The target is a thioesterase family protein from Planctomycetaceae, or possibly one domain of it: MGFLHHSNFLSYFEVGRTELFRAQGGNYRRMEELGLFFVVAQFTVRFRKPARYDDLLTLNTSISRITPAKLEHHYELLRGTDLICLADSVLACVDSTGQVQRIPNNLVQMTSDL

The starting design is a 74-residue minibinder: QLTVRLEFRDEEPSEAMFELALSIVRELLKSVGFVTVEFEYSKAYERLVRRLMRELKDEYGDRVRFELRPIDEQ

Computed backbone of the complex, before any changes:
């Protein structure tokens, strides 16, 4: 979990995507070698409470589902213990032509941390 | 195609919710050329949702399309 400062609401989902990339570690080199990309196919936000642009917010991200070609994440945006919003994303693995492809096994197997 | 689903229910509408929702769609439109925004909302949010649609349409024109899905909570 990380603490986020922001002075406006423009960057919340950019930070969320950055946390997603960080959680995948170094797997982007493997995907690039295979000509594969994740694209966002769907993004859902459920608003709970208001937030001001100068609030100190925490974004929690987790993998909620893995299928052969899709990676799904769940997000919680918090101010302390207050739930500001929930979100869910669906990423599809595609090649350079936009054709759906299988997620490489190495990406999944990189979750064995010490 | 990217579809963004924004759900508004159960809480009171606020200016901060409006600004957050606007920032979400604006941020996504930095990365993609076109977004379909699907609003799912209770009656209390109808004014906020219509305001969001107006602001986004004024700013992005044909780069945004809307789908309205009112929630019948009765």
């Amino acid at each position: 979990m990380g603490f986020l400062h922001h002075s406006n609401f423009l960057s919340y989902f950019e930070v969320g995507r950055t946390e997603l990339f960080r959680a995948q570690g170094g797997n982007y080199r493997r995907m690039e070698e295979l000509g594969l990309f994740f694209v966002v196919a769907q993004f859902t936000v459920r608003f709970r409470k208001p937030a001001r642009y100068d609030d100190l917010l925490t974004l929690n991200t987790s993998i909620s589902r893995i299928t052969p070609a899709k990676l799904e994440h769940h997000y919680e945006l918090l101010r302390g213990t207050d739930l500001i919003c929930l979100a869910d994303s669906v990423l599809a693995c595609v090649d350079s032509t936009g054709q759906v492809q299988r997620i490489p096994n190495n990406l999944v197997q990189m979750t064995s941390d010490l | 195609q990217l579809t963004v689903r924004l759900e508004f229910r159960d809480e009171e509408p606020s200016e901060a919710m409006f600004e957050l929702a606007l920032s979400i769609v604006r941020e996504l439109l930095k990365s993609v050329g076109f977004v379909t925004v699907e609003f799912e909302y209770s009656k209390a949010y109808e004014r906020l949702v219509r305001r969001l649609m107006r602001e986004l349409k004024d700013e992005y024109g044909d780069r945004v399309r809307f789908e309205l899905r009112p929630i019948d909570e009765q």

The site has a strand and a neighbouring nonpolar surface. The binder's first strand pairs with target Phe43, Val45 and Phe47 through backbone hydrogen bonds, while its first helix lies across target Phe9, Leu10, Phe13, Val45 and Phe47. All structures and binding changes here are computed, and none is measured in the lab.

The first mutant is Glu7→Thr. Binder Glu7 bonds to the backbone of target Val45 and Phe47 and forms a salt bridge with target Arg46. Set against the starting design, the variant is predicted to be a far weaker binder. No reliable pose emerges. Threonine suits a strand but has no charge, so the missing salt bridge is the likely cause.

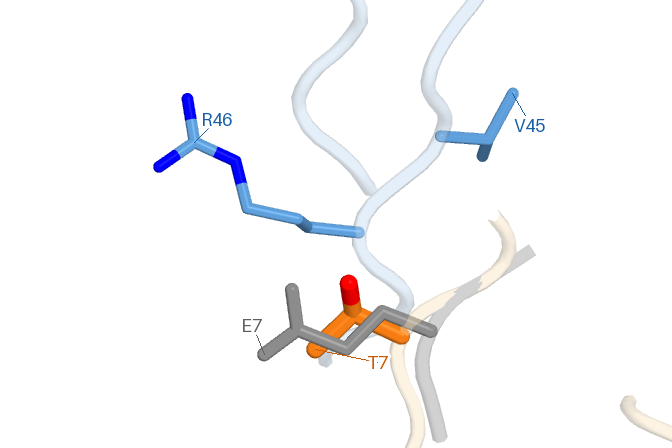
Glu7→Thr beside target Val45 and Arg46, with the old side chain gray, the new one orange and target residues blue. Dashes in these pictures mark polar contacts in a single prediction; only those that persist from model to model count as bonds in the text.

Ala21→Trp alters a helix residue resting on target Phe47. The change is expected to weaken the complex. Its placement becomes uncertain, probably because the indole ring needs more room than the methyl group leaves.

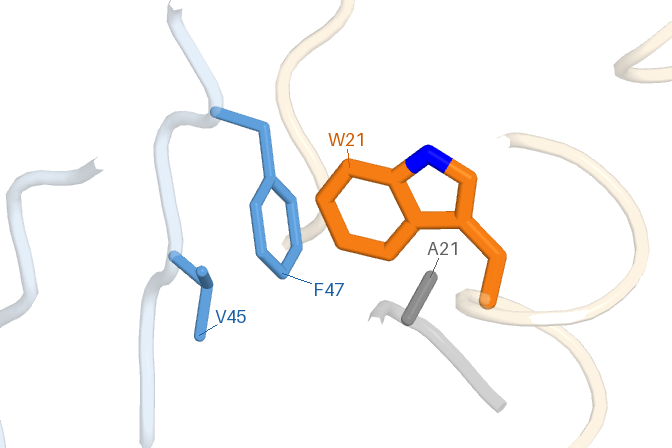
Ala21→Trp with target Val45 and Phe47.

Binder Phe8, on the first strand, also touches target Phe47, and binder Glu11, in the following loop, meets target Arg48. Consider Phe8→Ile + Glu11→Ser, which tends to worsen modelled binding. There is no dependable pose, and either the lost ring or the lost charge could be responsible.

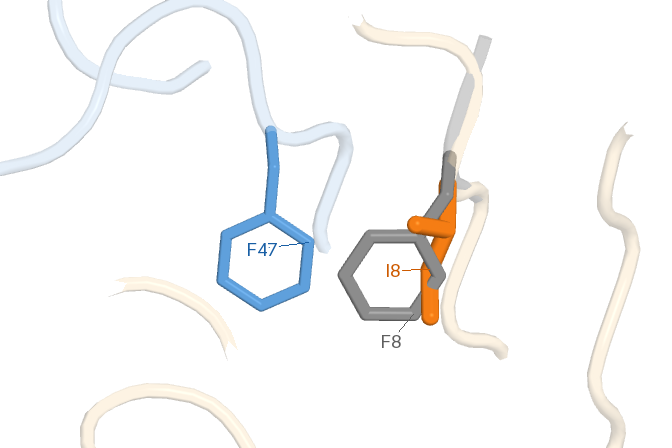
Phe8→Ile with target Phe47.

Arg26→Glu reverses the charge of a helix residue with no lasting target contact. When it enters the running best, still the starting design, predicted binding holds steady. Glu26 stays clear too. Binder Glu27 leaves the like-charged target Glu14, and binder Ser31 loses a hydrogen bond to target Arg17, with no apparent net effect.

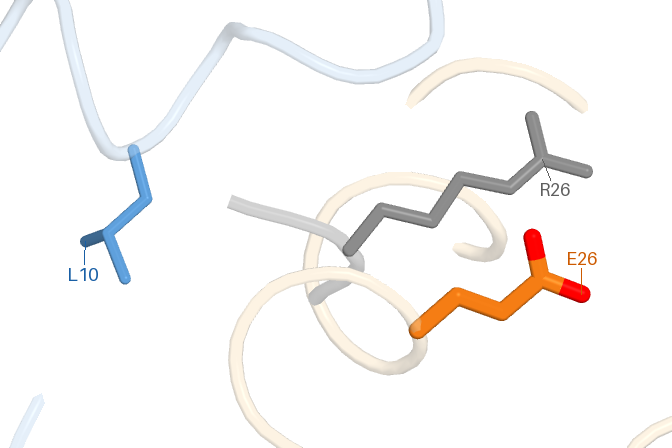
Arg26→Glu with target Leu10.

Arg5→Asn + Glu7→Arg alters the salt-bridging residue along with binder Arg5, which lies against target Thr44 and bonds to the backbone of target Phe43 and Val45. Judged against the running best, the pair confers diminished predicted binding. The pose is unresolved. Arg7 would face the positive target Arg46, and asparagine favors strands poorly, so both may contribute.

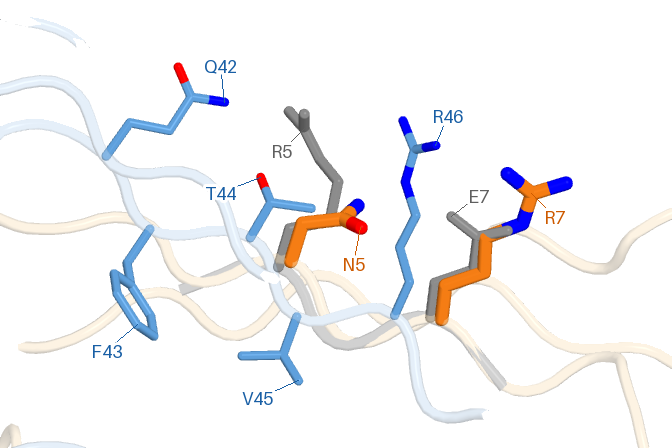
Arg5→Asn + Glu7→Arg along target Gln42 to Arg46.

Phe8→Tyr adds a hydroxyl to the binder ring that touches target Phe47. Computed affinity turns out lower. No trustworthy pose shows why, but the position may be too snug or too nonpolar for the added group.

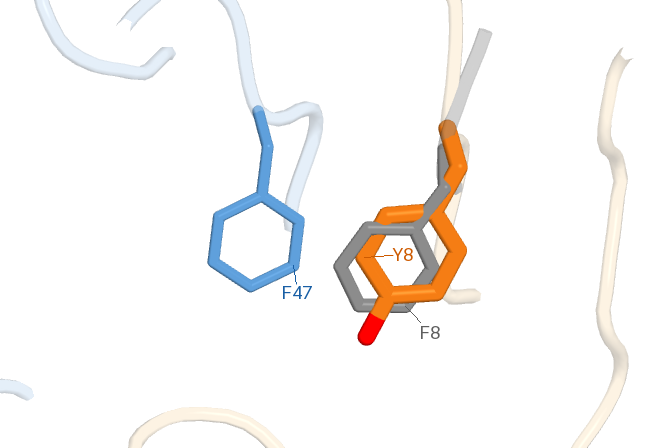
Phe8→Tyr with target Phe47.

Ser14→Gln + Arg26→Met replaces a loop residue that grazes target Pro50 and a helix residue that stands apart. This variant is modelled as equivalent to the running best. Gln14 now rests on Pro50, Met26 remains free, and binder Leu28 reaches target Leu10, while the contacts with target Glu14 and Arg17 lapse. These peripheral shifts seem to count for little overall.

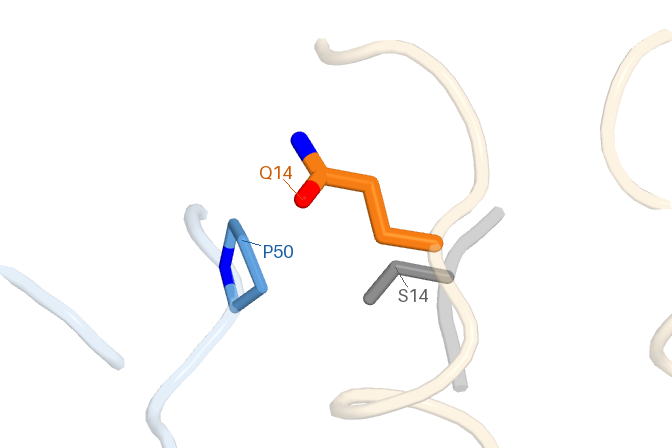
Ser14→Gln with target Pro50.

Phe8→Tyr + Glu11→Ile revisits the binder residues touching target Phe47 and Arg48. The pair is expected to weaken the complex, and it yields no convincing pose. Tyr8 is already unfavorable alone, so all that can be said of Ile11 is that it offers no rescue.

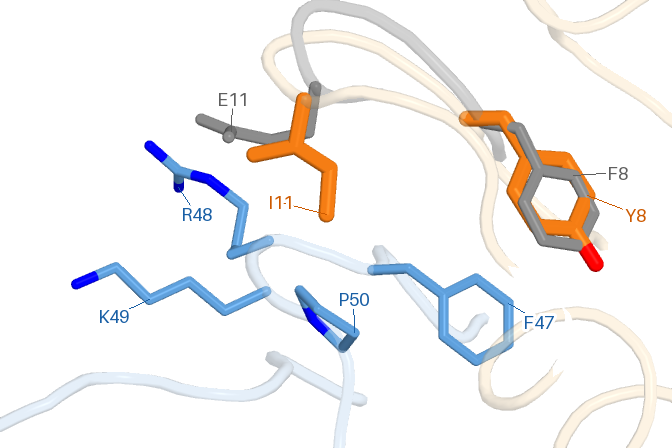
Phe8→Tyr + Glu11→Ile with target Phe47, Arg48, Lys49 and Pro50.

Near the start of the strand, binder Leu2 covers target Val40, Ala41 and Gln42. Consider Leu2→Lys, which tends to worsen predicted binding. The binder finds no settled position, plausibly because a charged, flexible side chain is a poor cover for this largely nonpolar patch.

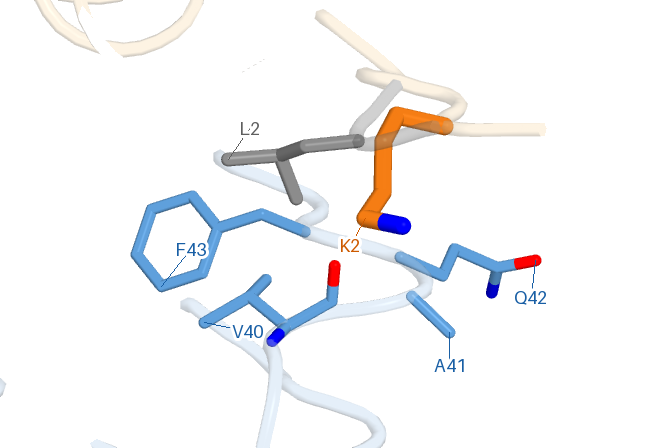
Leu2→Lys with target Val40 to Phe43.

Arg5→Leu + Glu19→Leu changes the strand residue beside target Thr44 and a helix residue without a regular partner. When both are introduced, computed binding holds steady. Leu5 keeps the backbone bonds and the Thr44 contact, suggesting that arginine's charge is dispensable. Leu19 brushes target His6, which binder Ser23 also meets, and the Glu14 and Arg17 contacts again disappear.

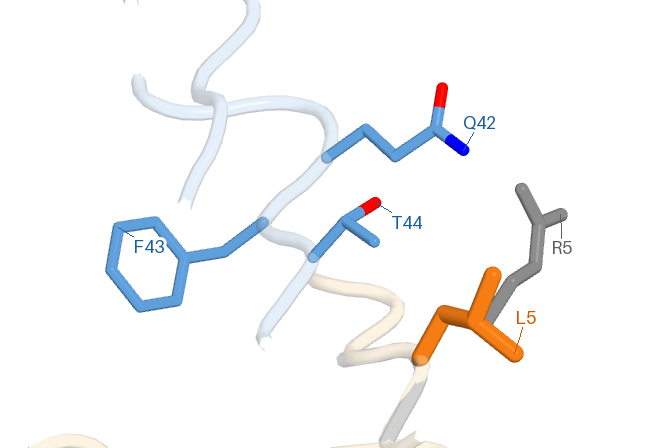
Arg5→Leu with target Gln42, Phe43 and Thr44.

Ser23→Phe + Ser31→Ala replaces helix residues that respectively touch target Leu10 and hydrogen-bond to target Arg17. Judged against the running best, it confers diminished modelled binding, with no reliable pose. Other mutants shed the Arg17 bond harmlessly, so crowding by Phe23 is the likelier explanation, though it is not tested alone.

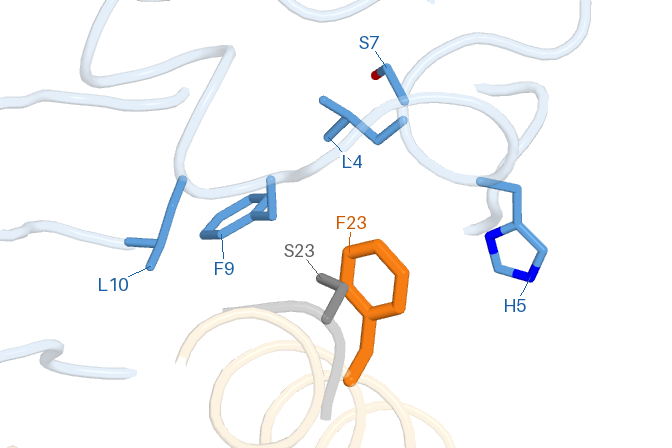
Ser23→Phe with target Leu4, His5, Ser7, Phe9 and Leu10.

Arg5→Lys + Ser31→Glu again alters the binder's partners for target Thr44 and Arg17. Predicted affinity is essentially unchanged. Lys5 retains the strand pairing and lies against target Gln42 and Thr44, and binder Leu28 reaches target Leu10. Glu31 gives up the hydrogen bond and approaches target Glu14 as binder Glu27 withdraws, perhaps trading one repulsion for another.

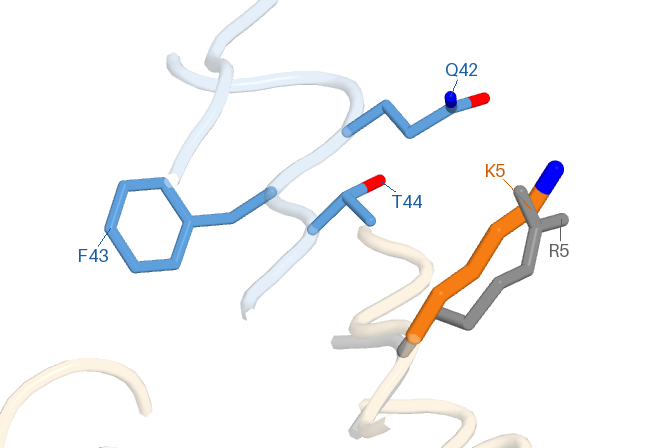
Arg5→Lys with target Gln42, Phe43 and Thr44.

Ala21→Leu enlarges the small helix residue against target Phe47. This variant is predicted to be a weaker binder than the running best, and its pose is uncertain. With leucine and tryptophan both unfavorable, the space seems to admit only a small side chain.

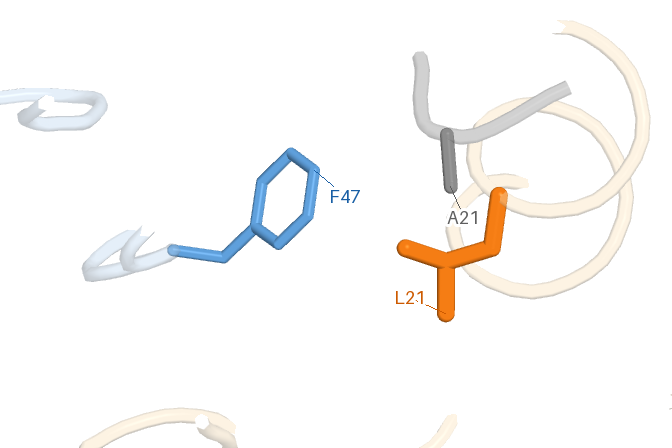
Ala21→Leu with target Phe47.

Phe8→Glu puts an acid in place of the binder ring adjoining target Phe47. It is expected to weaken the complex greatly. No credible pose remains. A charge probably fits badly in this nonpolar cluster, and the tyrosine and isoleucine mutants are also consistent with a specific preference for phenylalanine.

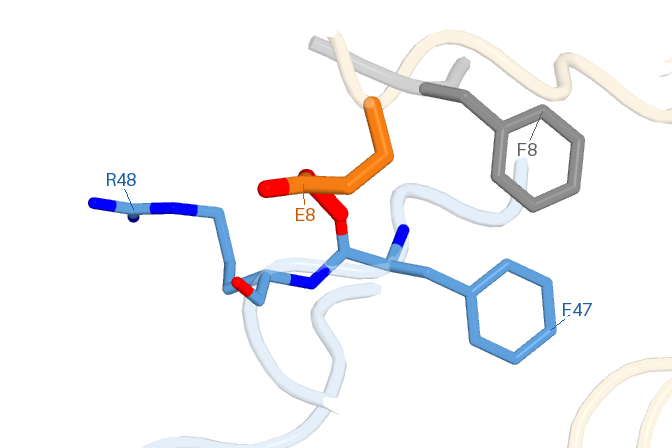
Phe8→Glu with target Phe47 and Arg48.

Farther along the helix, binder Leu28 only skims target Arg17 and Phe43. Consider Leu28→Phe, which tends to improve predicted binding by a wide margin. The ring settles against target Leu10, Val40 and Phe43, apparently filling a hydrophobic hollow that leucine leaves partly empty. Binder Arg5 also meets target Gln42, and the Glu14 and Arg17 contacts fall away. This mutant becomes the running best.

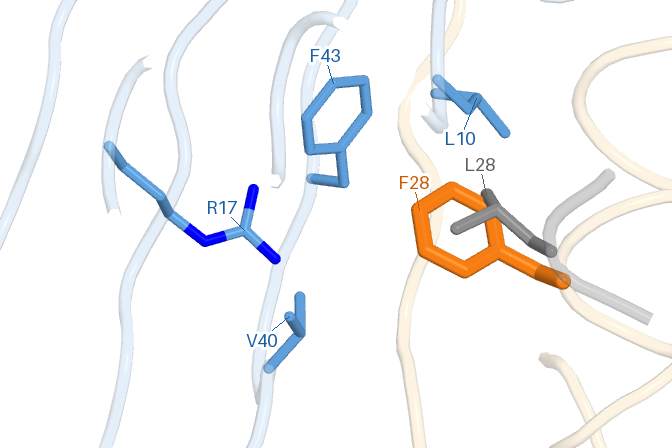
Leu28→Phe with target Leu10, Arg17, Val40 and Phe43.

Leu20→Met + Arg69→Val changes a helix residue now touching target His6, Phe9 and Phe47, and a third-strand residue with no stable target contact. When the pair is added to the running best, modelled binding improves. Met20 keeps Phe9 and Phe47 and exchanges His6 for target Cys85, while binder Ala16 and Met17 gain contacts with target Pro50 and Phe47 respectively. Methionine's flexible reach may explain this, but Val69, though it has no target partner, could help by stabilizing its strand. Both changes are carried forward.

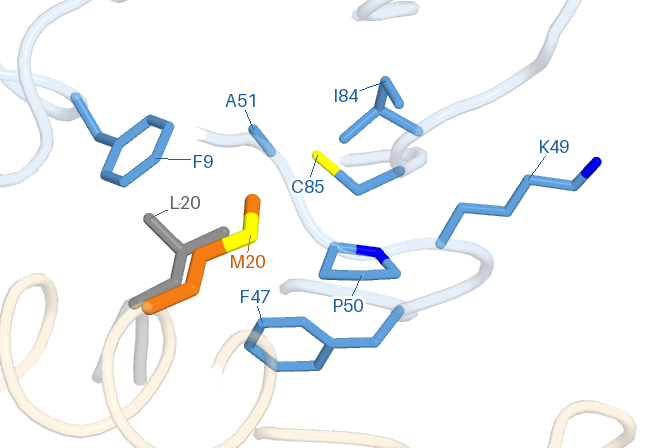
Leu20→Met with target Phe9, Phe47, Pro50, Ile84 and Cys85.

Glu27→Gly removes a helix side chain that, in the running best, hydrogen-bonds to the backbone of target Asn8, Phe9 and Leu10 and presses against Asn8 and Leu10. Judged against that design, it confers improved predicted binding and is kept. Gly27 makes only glancing contact with Leu10, so the contacts do not explain the gain. Relief of crowding, or of the cost of burying a charge, is possible.

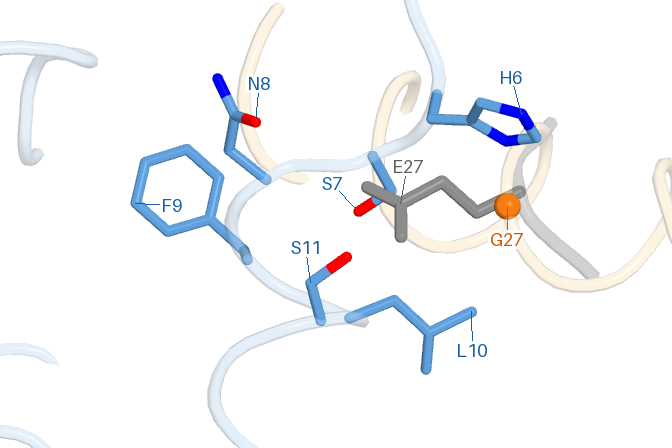
Glu27→Gly with target His6 to Ser11.

Phe28→Ile replaces the binder ring lodged among target Leu10, Val40 and Phe43. Computed affinity turns out lower than for the running best. Ile28 retains only Leu10. As with the original leucine, an aliphatic side chain seems too small to span the hollow.

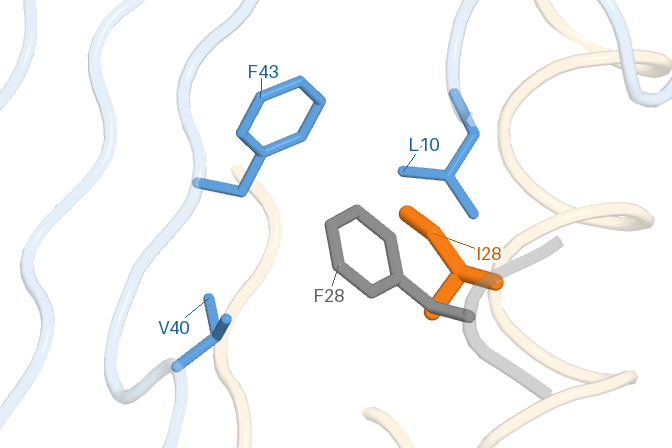
Phe28→Ile with target Leu10, Val40 and Phe43.

Leu2→Thr + Met20→Ile alters the binder's cover for target Val40, Ala41 and Gln42, and the residue now contacting target Phe9, Phe47, Ile84 and Cys85. Set against the running best, the variant is predicted to be a weaker binder. Thr2 trades its packing for a hydrogen bond to the Val40 backbone, and Ile20 falls short of Ile84 and Cys85. Binder Leu6 and Ile24 lose target Phe47, Ile24 gains target Phe43, and binder Met17 loses target Lys49. Reduced nonpolar contact probably matters, but the two changes cannot be separated.

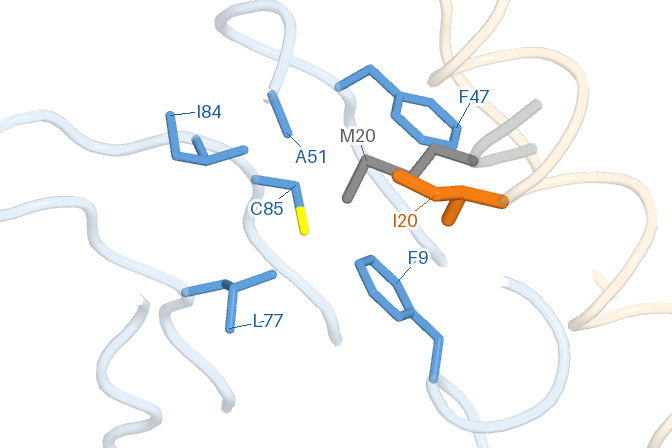
Met20→Ile with target Phe9, Phe47, Ala51, Leu77, Ile84 and Cys85.

The best design overall carries Leu20→Met + Glu27→Gly + Leu28→Phe + Arg69→Val. It has a confidently modelled interface and is predicted to bind far better than the start. Its sequence is: QLTVRLEFRDEEPSEAMFEMALSIVRGFLKSVGFVTVEFEYSKAYERLVRRLMRELKDEYGDRVRFELVPIDEQ

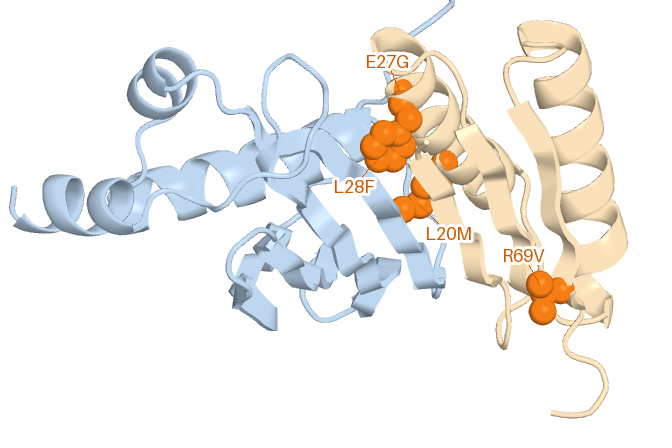
The final complex, with the target pale blue, the binder pale orange and the side chains that differ from the start as orange spheres.

For this target, the predictions favor a binder strand paired along target Ala41 to Phe47, with leucine at binder position 2 over target Val40 and glutamate at position 7 opposite target Arg46. Binder position 5 appears to contribute mainly its backbone, accepting arginine, lysine or leucine. Target Phe47 is the centre of a nonpolar cluster formed by binder Leu6, Phe8, Met17, Met20, Ala21 and Ile24. Here the predictions favor plain phenylalanine at 8, a small residue at 21 and, less certainly, a long flexible one at 20 reaching target Ile84 and Cys85.

The largest predicted gain comes from an aromatic ring at binder position 28, spanning target Leu10, Val40 and Phe43. Beside it, glycine is favored over glutamate at 27, while positions 14, 19, 26 and 31 appear tolerant. The predictions argue against a charge at 2 or 8, loss of the acid at 7, bulk at 21 and probably 23, and a smaller aliphatic side chain at 28.